Reading an antibody interface on the phage tail assembly chaperone TAC

The surface covered here combines helices with a neighboring loop, and mixes hydrophobic side chains with charged ones. It belongs to TAC, a phage tail assembly chaperone from Thermoactinomycetaceae, and the binder is an antibody Fv. All structures and binding outcomes are a computer model's predictions, not measurements.

Target sequence, possibly one domain of the protein: MANKQAGYVSIKLDKQRKFKYTFNALVELEDILGKGFGQMEGNFKMKDLRSIVWAGLIHESPDLTVEEAGDLIDQAESIEAVAKAATEAIEMTVGNKKK

Starting antibody: VH: QVQLKESGPGLVAPSQSLSITCTVSGFSYNLLAVNWVRQPPEKGLEWLGMISDDGSTKYNSALKSRLSITKDNSKSQVFLKMNSLQTDDTARYYCAMALILFRLKYWGQGTLVTVSA VL: NIMMTQSPSSLAVSAGEKVTMSCKSSQSLNKDLLVGMGLAWYQQKPGQSPKLLIYWASTRESGVPDRFTGSGSGTDFTLTINSVQTEDLAVYYCHQSYNGPTFGGGTKLEIK

Predicted structure:
Amino acid sequence: MANKQAGYVSIKLDKQRKFKYTFNALVELEDILGKGFGQMEGNFKMKDLRSIVWAGLIHESPDLTVEEAGDLIDQAESIEAVAKAATEAIEMTVGNKKK
Amino acid sequence: QVQLKESGPGLVAPSQSLSITCTVSGFSYNLLAVNWVRQPPEKGLEWLGMISDDGSTKYNSALKSRLSITKDNSKSQVFLKMNSLQTDDTARYYCAMALILFRLKYWGQGTLVTVSA
Amino acid sequence: NIMMTQSPSSLAVSAGEKVTMSCKSSQSLNKDLLVGMGLAWYQQKPGQSPKLLIYWASTRESGVPDRFTGSGSGTDFTLTINSVQTEDLAVYYCHQSYNGPTFGGGTKLEIK
């Protein structure tokens, strides 16, 4: 469930959690991925999804590791649901930024 | 909200070069994957090329020798240059932006370029 | 380079009818994490810019009515409109972004 004013998307993993991407989380994510978001054509891997999920959860789980984010993905209803929720949450941050 | 707007010359003579500017507003990051797409009158969409947030480019292989895409993040602008225009390069030229995973979510209104003597 | 072939090139139906259109890729789009991840559908109404309808072969973009359904995998993809409305008059393009983005030739939908 997306909350546009609060800037998060809810997702069921081990429990209901909130994906939210702060600007600093997006910067960390770009460094970890080692490629620009526009460069993910045909080369999006499981480790990329794991890092994306991690970055979306650290706003309320700052001690979460990337490996633990992978364990949480295993508990989701589907990888598609996770990827969709994360994508929507990222777009809330980047699509709502103003100068 | 993110908005894109193309600005181009309108009319260009054959054998000349085309320069079009895409200005992105409502977005303060380095520009993400900005794509150029054209559409000749009464015809389909043709992808021309893209520039990623890290500055790397990719081009339609049939047109690659005539295309150059660059950007200026400080002005939030992306530039399309196309050389050696012919009359069949007449089209509406769009810029479109994907925020993540190649979803061309934001499109400009397009600018018509007519190539005619 | 991945070529995208759409069929039919045009069709006309009455409002309320079900419409199915095809998109075929010259190479399999199954190498991504999600099957069909690079496959999208765009709607272009007369005089308008293209609008994203479906991404990842089957996921509807926010605000797209649920009468629009994407399906398929590998090289064969389908857009279905379950009950066509008059405002659905448009050309529909499939698009792959797996390796060098390319559009299909489009399917023009007319409402009788």

Numbering is sequential along each chain, and antibody residues are marked heavy or light. At the start, CDR-H3 lies against target F37, M40, F44, T87, I90 and V94, while heavy R103 and K105 form salt bridges with target E91. CDR-H2 meets target Q39, and the light chain reaches toward target M46, I79 and K84. Each design is built on, and compared with, the best design so far.

1. Q: What does heavy I100D, in CDR-H3, do to the starting antibody? A: It is predicted to bind far worse, and the substitution is dropped. The isoleucine nestles against target F37, T87 and I90, whereas the aspartate design yields no reliable pose. A charged carboxylate probably pays heavily for leaving water to enter this largely hydrophobic patch.

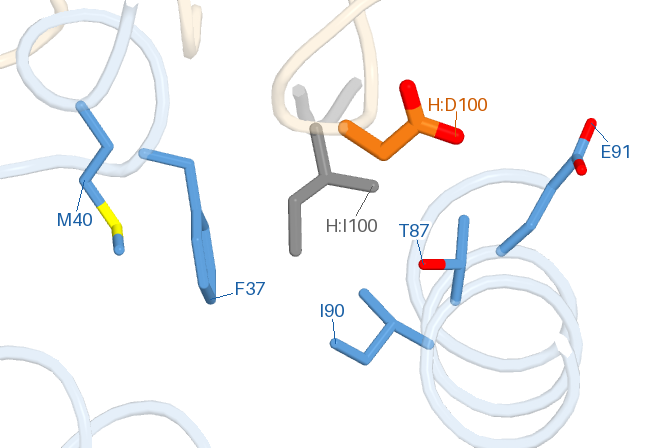
Heavy I100D beside target F37, T87 and I90, with the old side chain gray, the new one orange and target residues blue. The close-ups each come from a single predicted structure, whose polar contacts are dashed; only those that persist from model to model count as bonds in the text.

2. Q: How does heavy Y29W, in CDR-H1, fare? A: Predicted binding is about the same, so tyrosine stays. Tyrosine touches target F23 and K97, and tryptophan keeps F23 while trading K97 for L26. The site seems to have room for either aromatic side chain.

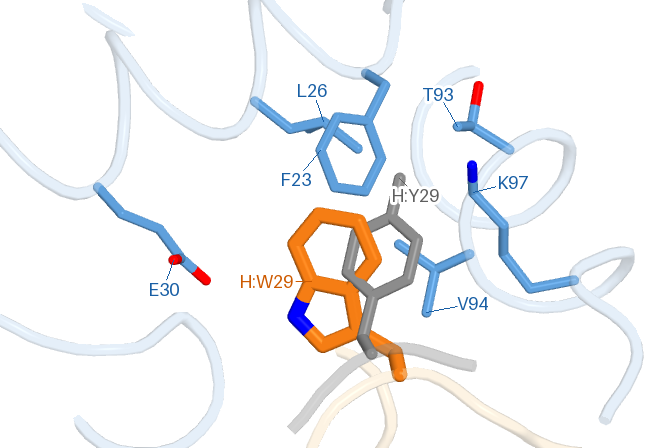
Heavy Y29W with target F23, L26 and K97.

3. Q: What comes of light T59S, in CDR-L2? A: The substitution is computed to be neutral and is not kept. Threonine rests against target K84, which serine only grazes, and nearby changes include heavy I100 losing target F37. The threonine's methyl group appears to contribute little.

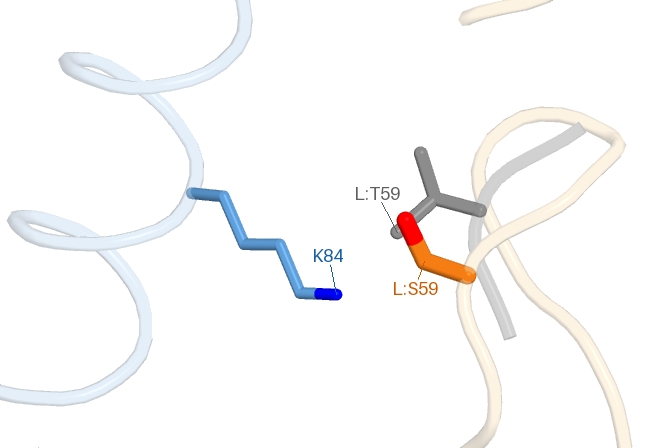
Light T59S next to target K84.

4. Q: What happens with heavy F102G, in CDR-H3? A: The design is less likely to bind, by the model, and is set aside. The phenylalanine lies on target M40 and E41, but with glycine the complex cannot be placed with confidence. Removing the ring may both cost contact surface and loosen the loop.

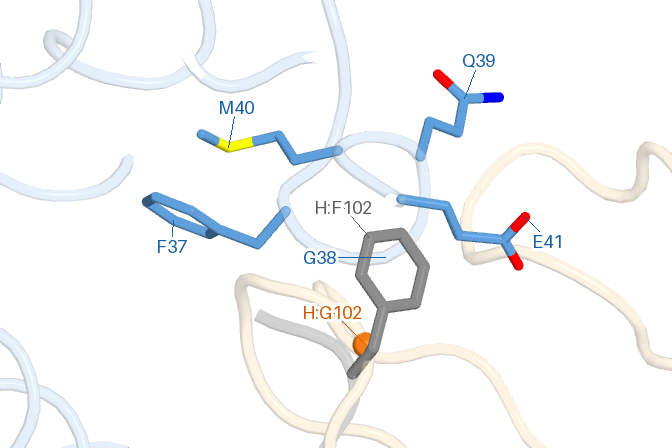
Heavy F102G near target M40 and E41.

5. Q: What is the effect of light L34Y, in CDR-L1? A: It gives a better predicted binder, which becomes the best design so far. Leucine contacts target I79 and E80, while tyrosine contacts only E80. Tyrosine is more polar and might suit an acidic neighbor, but the contacts do not explain the gain.

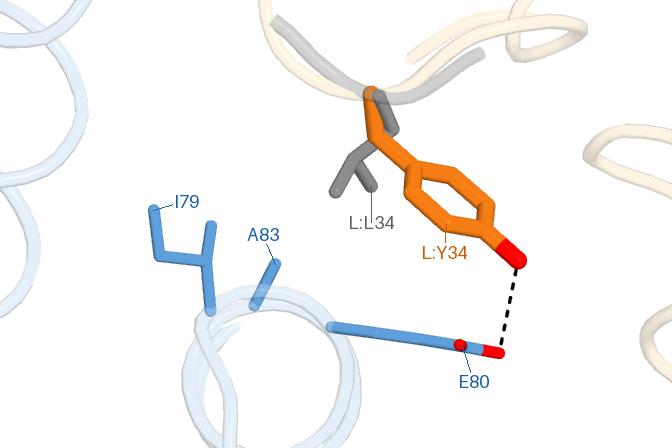
Light L34Y alongside target I79 and E80.

6. Q: With light Y34 in place, what does heavy G26Q do in CDR-H1? A: Predicted binding is essentially unchanged, and glycine stays. Glycine merely brushes target G95 and K97, and glutamine finds no lasting partner. A few contacts rearrange elsewhere, but this position seems too peripheral for the added amide to matter.

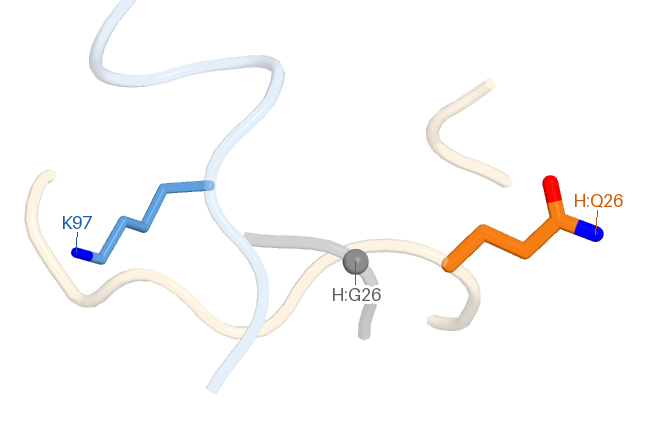
Heavy G26Q near target K97.

7. Q: How does light Y34V compare? A: It is predicted to bind about as well, and tyrosine is retained. Both side chains lean on target E80. Since a small, nonpolar valine suffices, neither the ring nor the hydroxyl looks necessary in this pose.

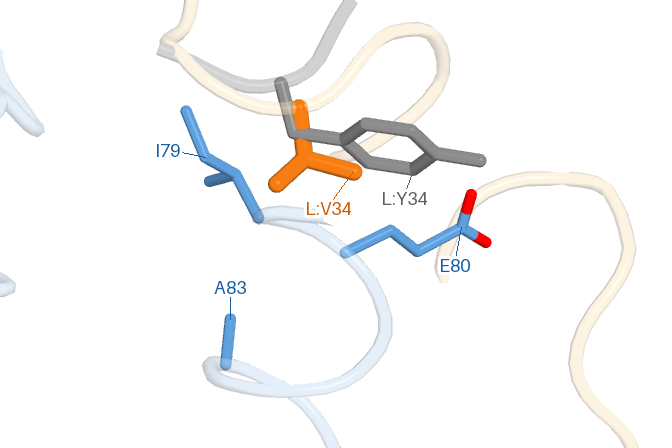
Light Y34V with target I79, E80 and A83.

8. Q: What follows from pairing light Y34K, in CDR-L1, with light W56Y, in CDR-L2? A: Predicted binding is much weaker, and neither is kept. Beforehand, light Y34 meets target E80 and light W56 covers target A83 and K84. Afterward there is no dependable pose. Lysine might have paired with E80, but any such benefit is not evident. The new charge, the smaller ring or both could be responsible.

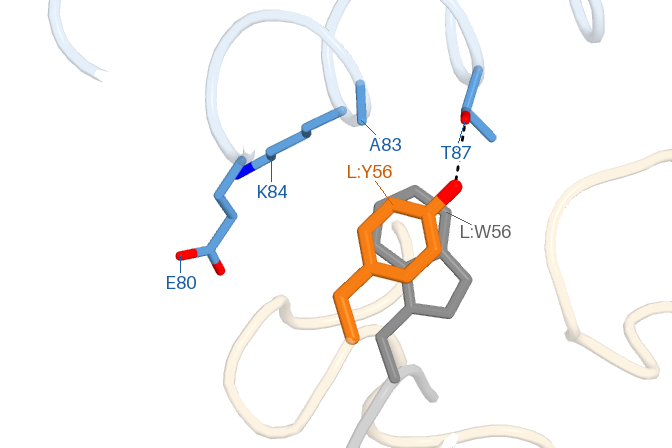
Light W56Y beside target A83 and K84.

9. Q: What about heavy F102I together with light Y34L? A: The pair is computed to be unfavorable and is discarded. Heavy I102 keeps the phenylalanine's contact with target E41 but loses M40, and light L34 sits on target F44 and I79 instead of E80. Design 5 already shows leucine trailing tyrosine, so that reversal could account for the drop, leaving the isoleucine's effect uncertain.

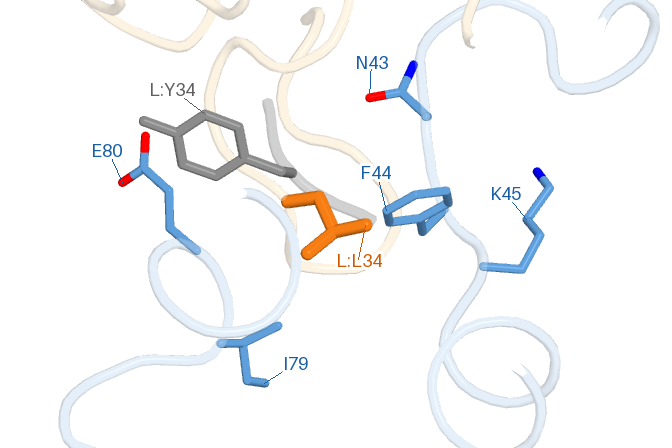
Light Y34L among target F44, I79 and E80.

10. Q: How does heavy D54Q, in CDR-H2, turn out? A: The design is a poorer predicted binder, so aspartate stays. Aspartate hydrogen-bonds to target Q39, whereas glutamine hardly reaches it. The short carboxylate is probably better placed for that bond than a longer, neutral amide. A new hydrogen bond from light S62 to target E88 does not make up the difference.

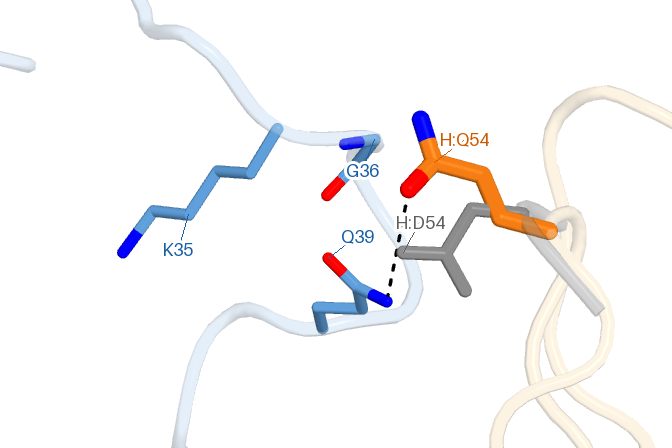
Heavy D54Q with target K35, G36 and Q39.

11. Q: What do heavy S28D, in CDR-H1, and heavy K105R, in CDR-H3, do together? A: They are predicted to bind worse and are not carried forward. Serine hydrogen-bonds to the backbone of target T93 and N96 and touches K97, while aspartate keeps only the K97 contact. Arginine preserves the lysine's salt bridge to target E91 but not its close packing there. Either loss could matter, and this design cannot separate them.

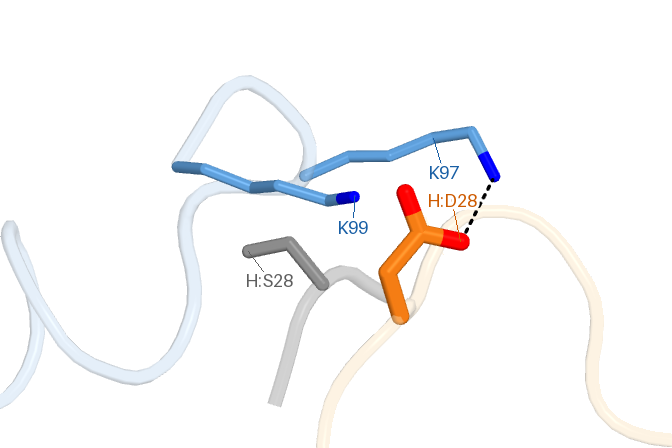
Heavy S28D near target K97 and K99, with the old binder laid onto the new pose.

12. Q: What results from heavy D54F, in CDR-H2, plus heavy L101S, in CDR-H3? A: Predicted binding is weaker, and both are dropped. Phenylalanine gives up the hydrogen bond to target Q39 and lies against E30, K35 and G36. Serine touches target N43 in place of the leucine's M40 and F44. Losing a polar bond and losing hydrophobic contact are both plausible costs, though neither is isolated here.

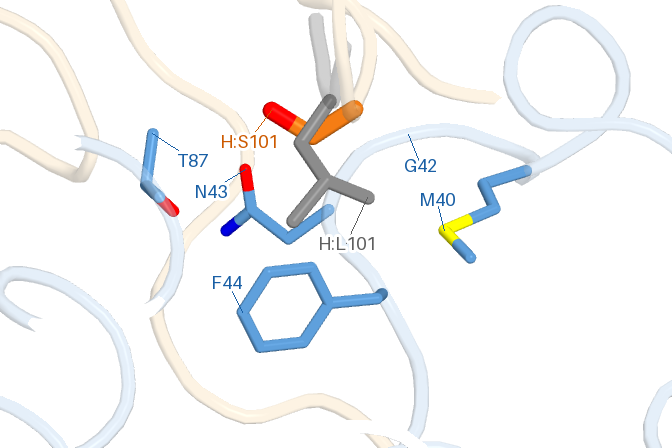
Heavy L101S with target M40, N43 and F44.

13. Q: How does heavy F27M, in CDR-H1, compare? A: The design is about as likely to bind, by the model, and phenylalanine remains. The ring contacts target V94 and G95, and methionine holds on to V94. A flexible hydrophobic side chain seems an adequate stand-in.

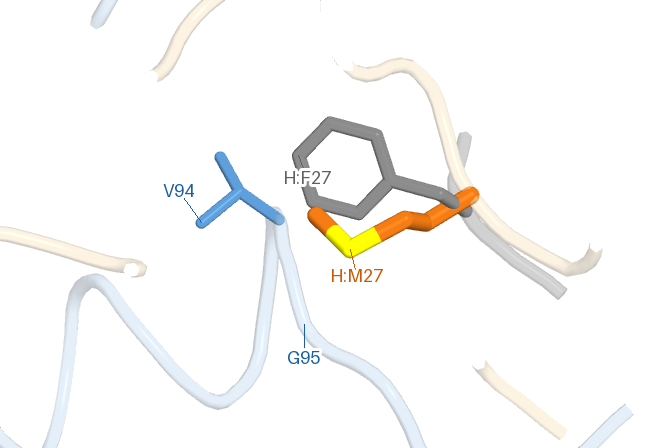
Heavy F27M beside target V94 and G95.

14. Q: What does heavy Y29M do in the same loop? A: It is computed to be unfavorable, so tyrosine stays. In the best design so far, tyrosine presses against target F23 and V94 and hydrogen-bonds to E30. Methionine makes no stable contact, and the pose moves. Since tryptophan is tolerated, a broad aromatic surface may matter more than the hydroxyl.

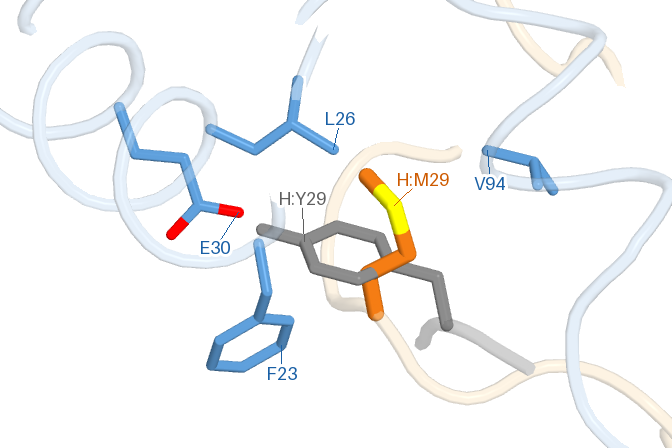
Heavy Y29M with target F23, E30 and V94.

15. Q: What is the result of heavy S28Y, in CDR-H1, with light Y98V, in CDR-L3? A: Predicted binding is stronger, and both enter the best design so far. Heavy Y28 has no consistent partner here, giving up the serine's backbone hydrogen bonds to target T93 and N96 and its contact with K97. Light V98 only skims target E41 and G42, where tyrosine sat closely, while light K31 gains contact with G42. These changes do not explain the improvement, and neither substitution can be credited alone.

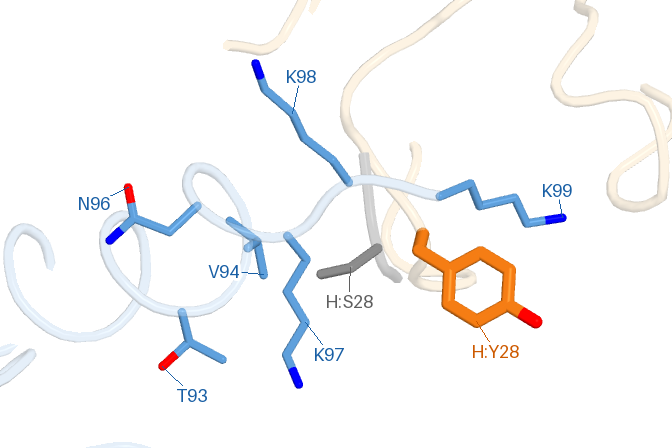
Heavy S28Y near target T93, N96, K97 and K98.

16. Q: What happens with light L33D, in CDR-L1? A: The design is predicted to bind better and becomes the best design so far. Leucine sits among target F44, M46, L49 and I79, with a backbone hydrogen bond to F44. Aspartate leaves that cluster and bonds backbone to backbone with M46 as the pose shifts. Heavy I100 gains target F44, and heavy L101 gains G42 and N43, while heavy F102 loses E41. The benefit probably comes from this reseating, since the carboxylate itself has no evident partner.

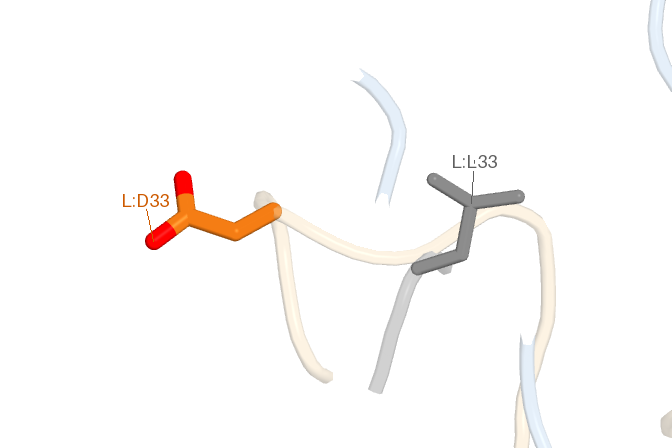
Light L33D with the old binder laid onto the new pose and no target residue near enough to draw.

17. Q: How do heavy Y29M and light Y34F fare together? A: They make a poorer predicted binder and are not kept. Heavy M29 loses the tyrosine's contact with target V94. Light Y34 now hydrogen-bonds to target E41 and lies along N43 and K45, but phenylalanine, lacking the hydroxyl, settles among F44, M46, L49 and I79 in a shifted pose. Heavy Y29M is unfavorable alone in design 14, so the phenylalanine's share is unclear.

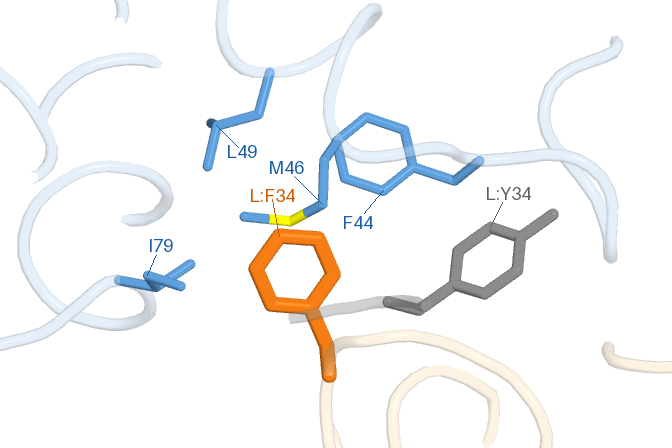
Light Y34F with target F44, M46, L49 and I79, the old binder laid onto the new pose.

18. Q: What does light Y34L do by itself in this background? A: The design is less likely to bind, by the model, and tyrosine stays. Leucine still meets target N43 and K45 but loses both the contact and the hydrogen bond with E41. Elsewhere, the bond from heavy D54 to target Q39 disappears. The hydroxyl plausibly helps in this pose, although valine matches tyrosine in the earlier one.

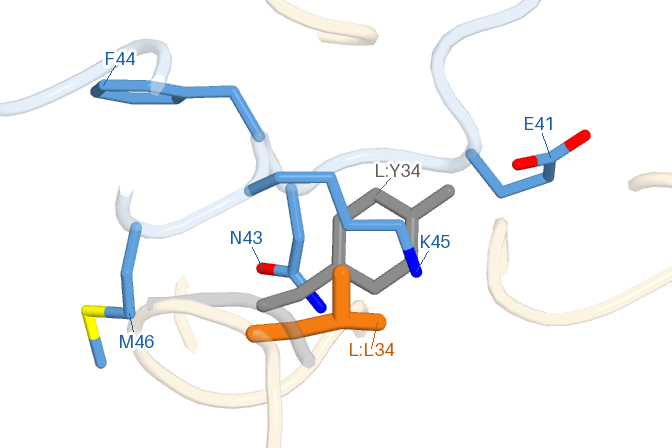
Light Y34L beside target E41, N43 and K45.

The overall best is design 16, carrying heavy S28Y and light L33D, L34Y and Y98V. It is predicted to bind far better than the starting antibody, with moderate confidence in the modelled interface.

Final antibody: VH: QVQLKESGPGLVAPSQSLSITCTVSGFYYNLLAVNWVRQPPEKGLEWLGMISDDGSTKYNSALKSRLSITKDNSKSQVFLKMNSLQTDDTARYYCAMALILFRLKYWGQGTLVTVSA VL: NIMMTQSPSSLAVSAGEKVTMSCKSSQSLNKDDYVGMGLAWYQQKPGQSPKLLIYWASTRESGVPDRFTGSGSGTDFTLTINSVQTEDLAVYYCHQSVNGPTFGGGTKLEIK

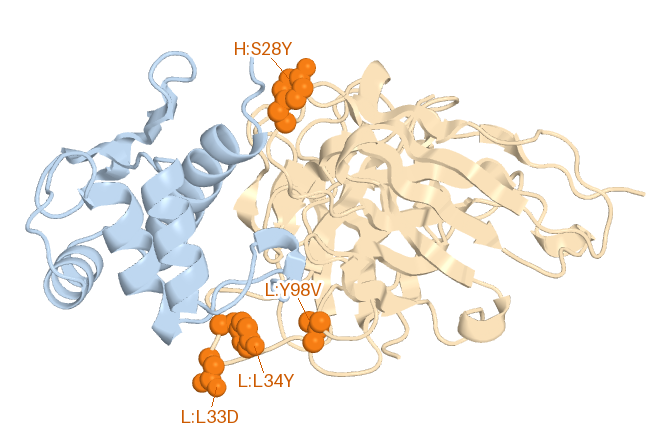
The whole final complex, with the target pale blue, the binder pale orange and side chains that differ from the start as orange spheres.

What does this target want from a binder? The predictions favor a hydrophobic CDR-H3, with heavy I100 against target F37, F44 and I90, flanked by heavy L99 and L101. Heavy R103 and K105 supply positive charge at target E91, though their need is not tested singly. An aromatic at heavy 29 and aspartate at heavy 54, facing target Q39, are also favored. On the light chain, the predictions prefer D33 with Y34, in a pose where CDR-L1 hydrogen-bonds along target E41 to M46. Heavy Y28, which reaches target K97 and K98 in the final model, and light V98 are supported only as a pair.

Heavy 26, heavy 27 and light 59 tolerate the substitutions tried. The predictions argue against aspartate at heavy 100, glycine at heavy 102, methionine at heavy 29, glutamine at heavy 54, leucine at light 34, and light Y34K combined with W56Y.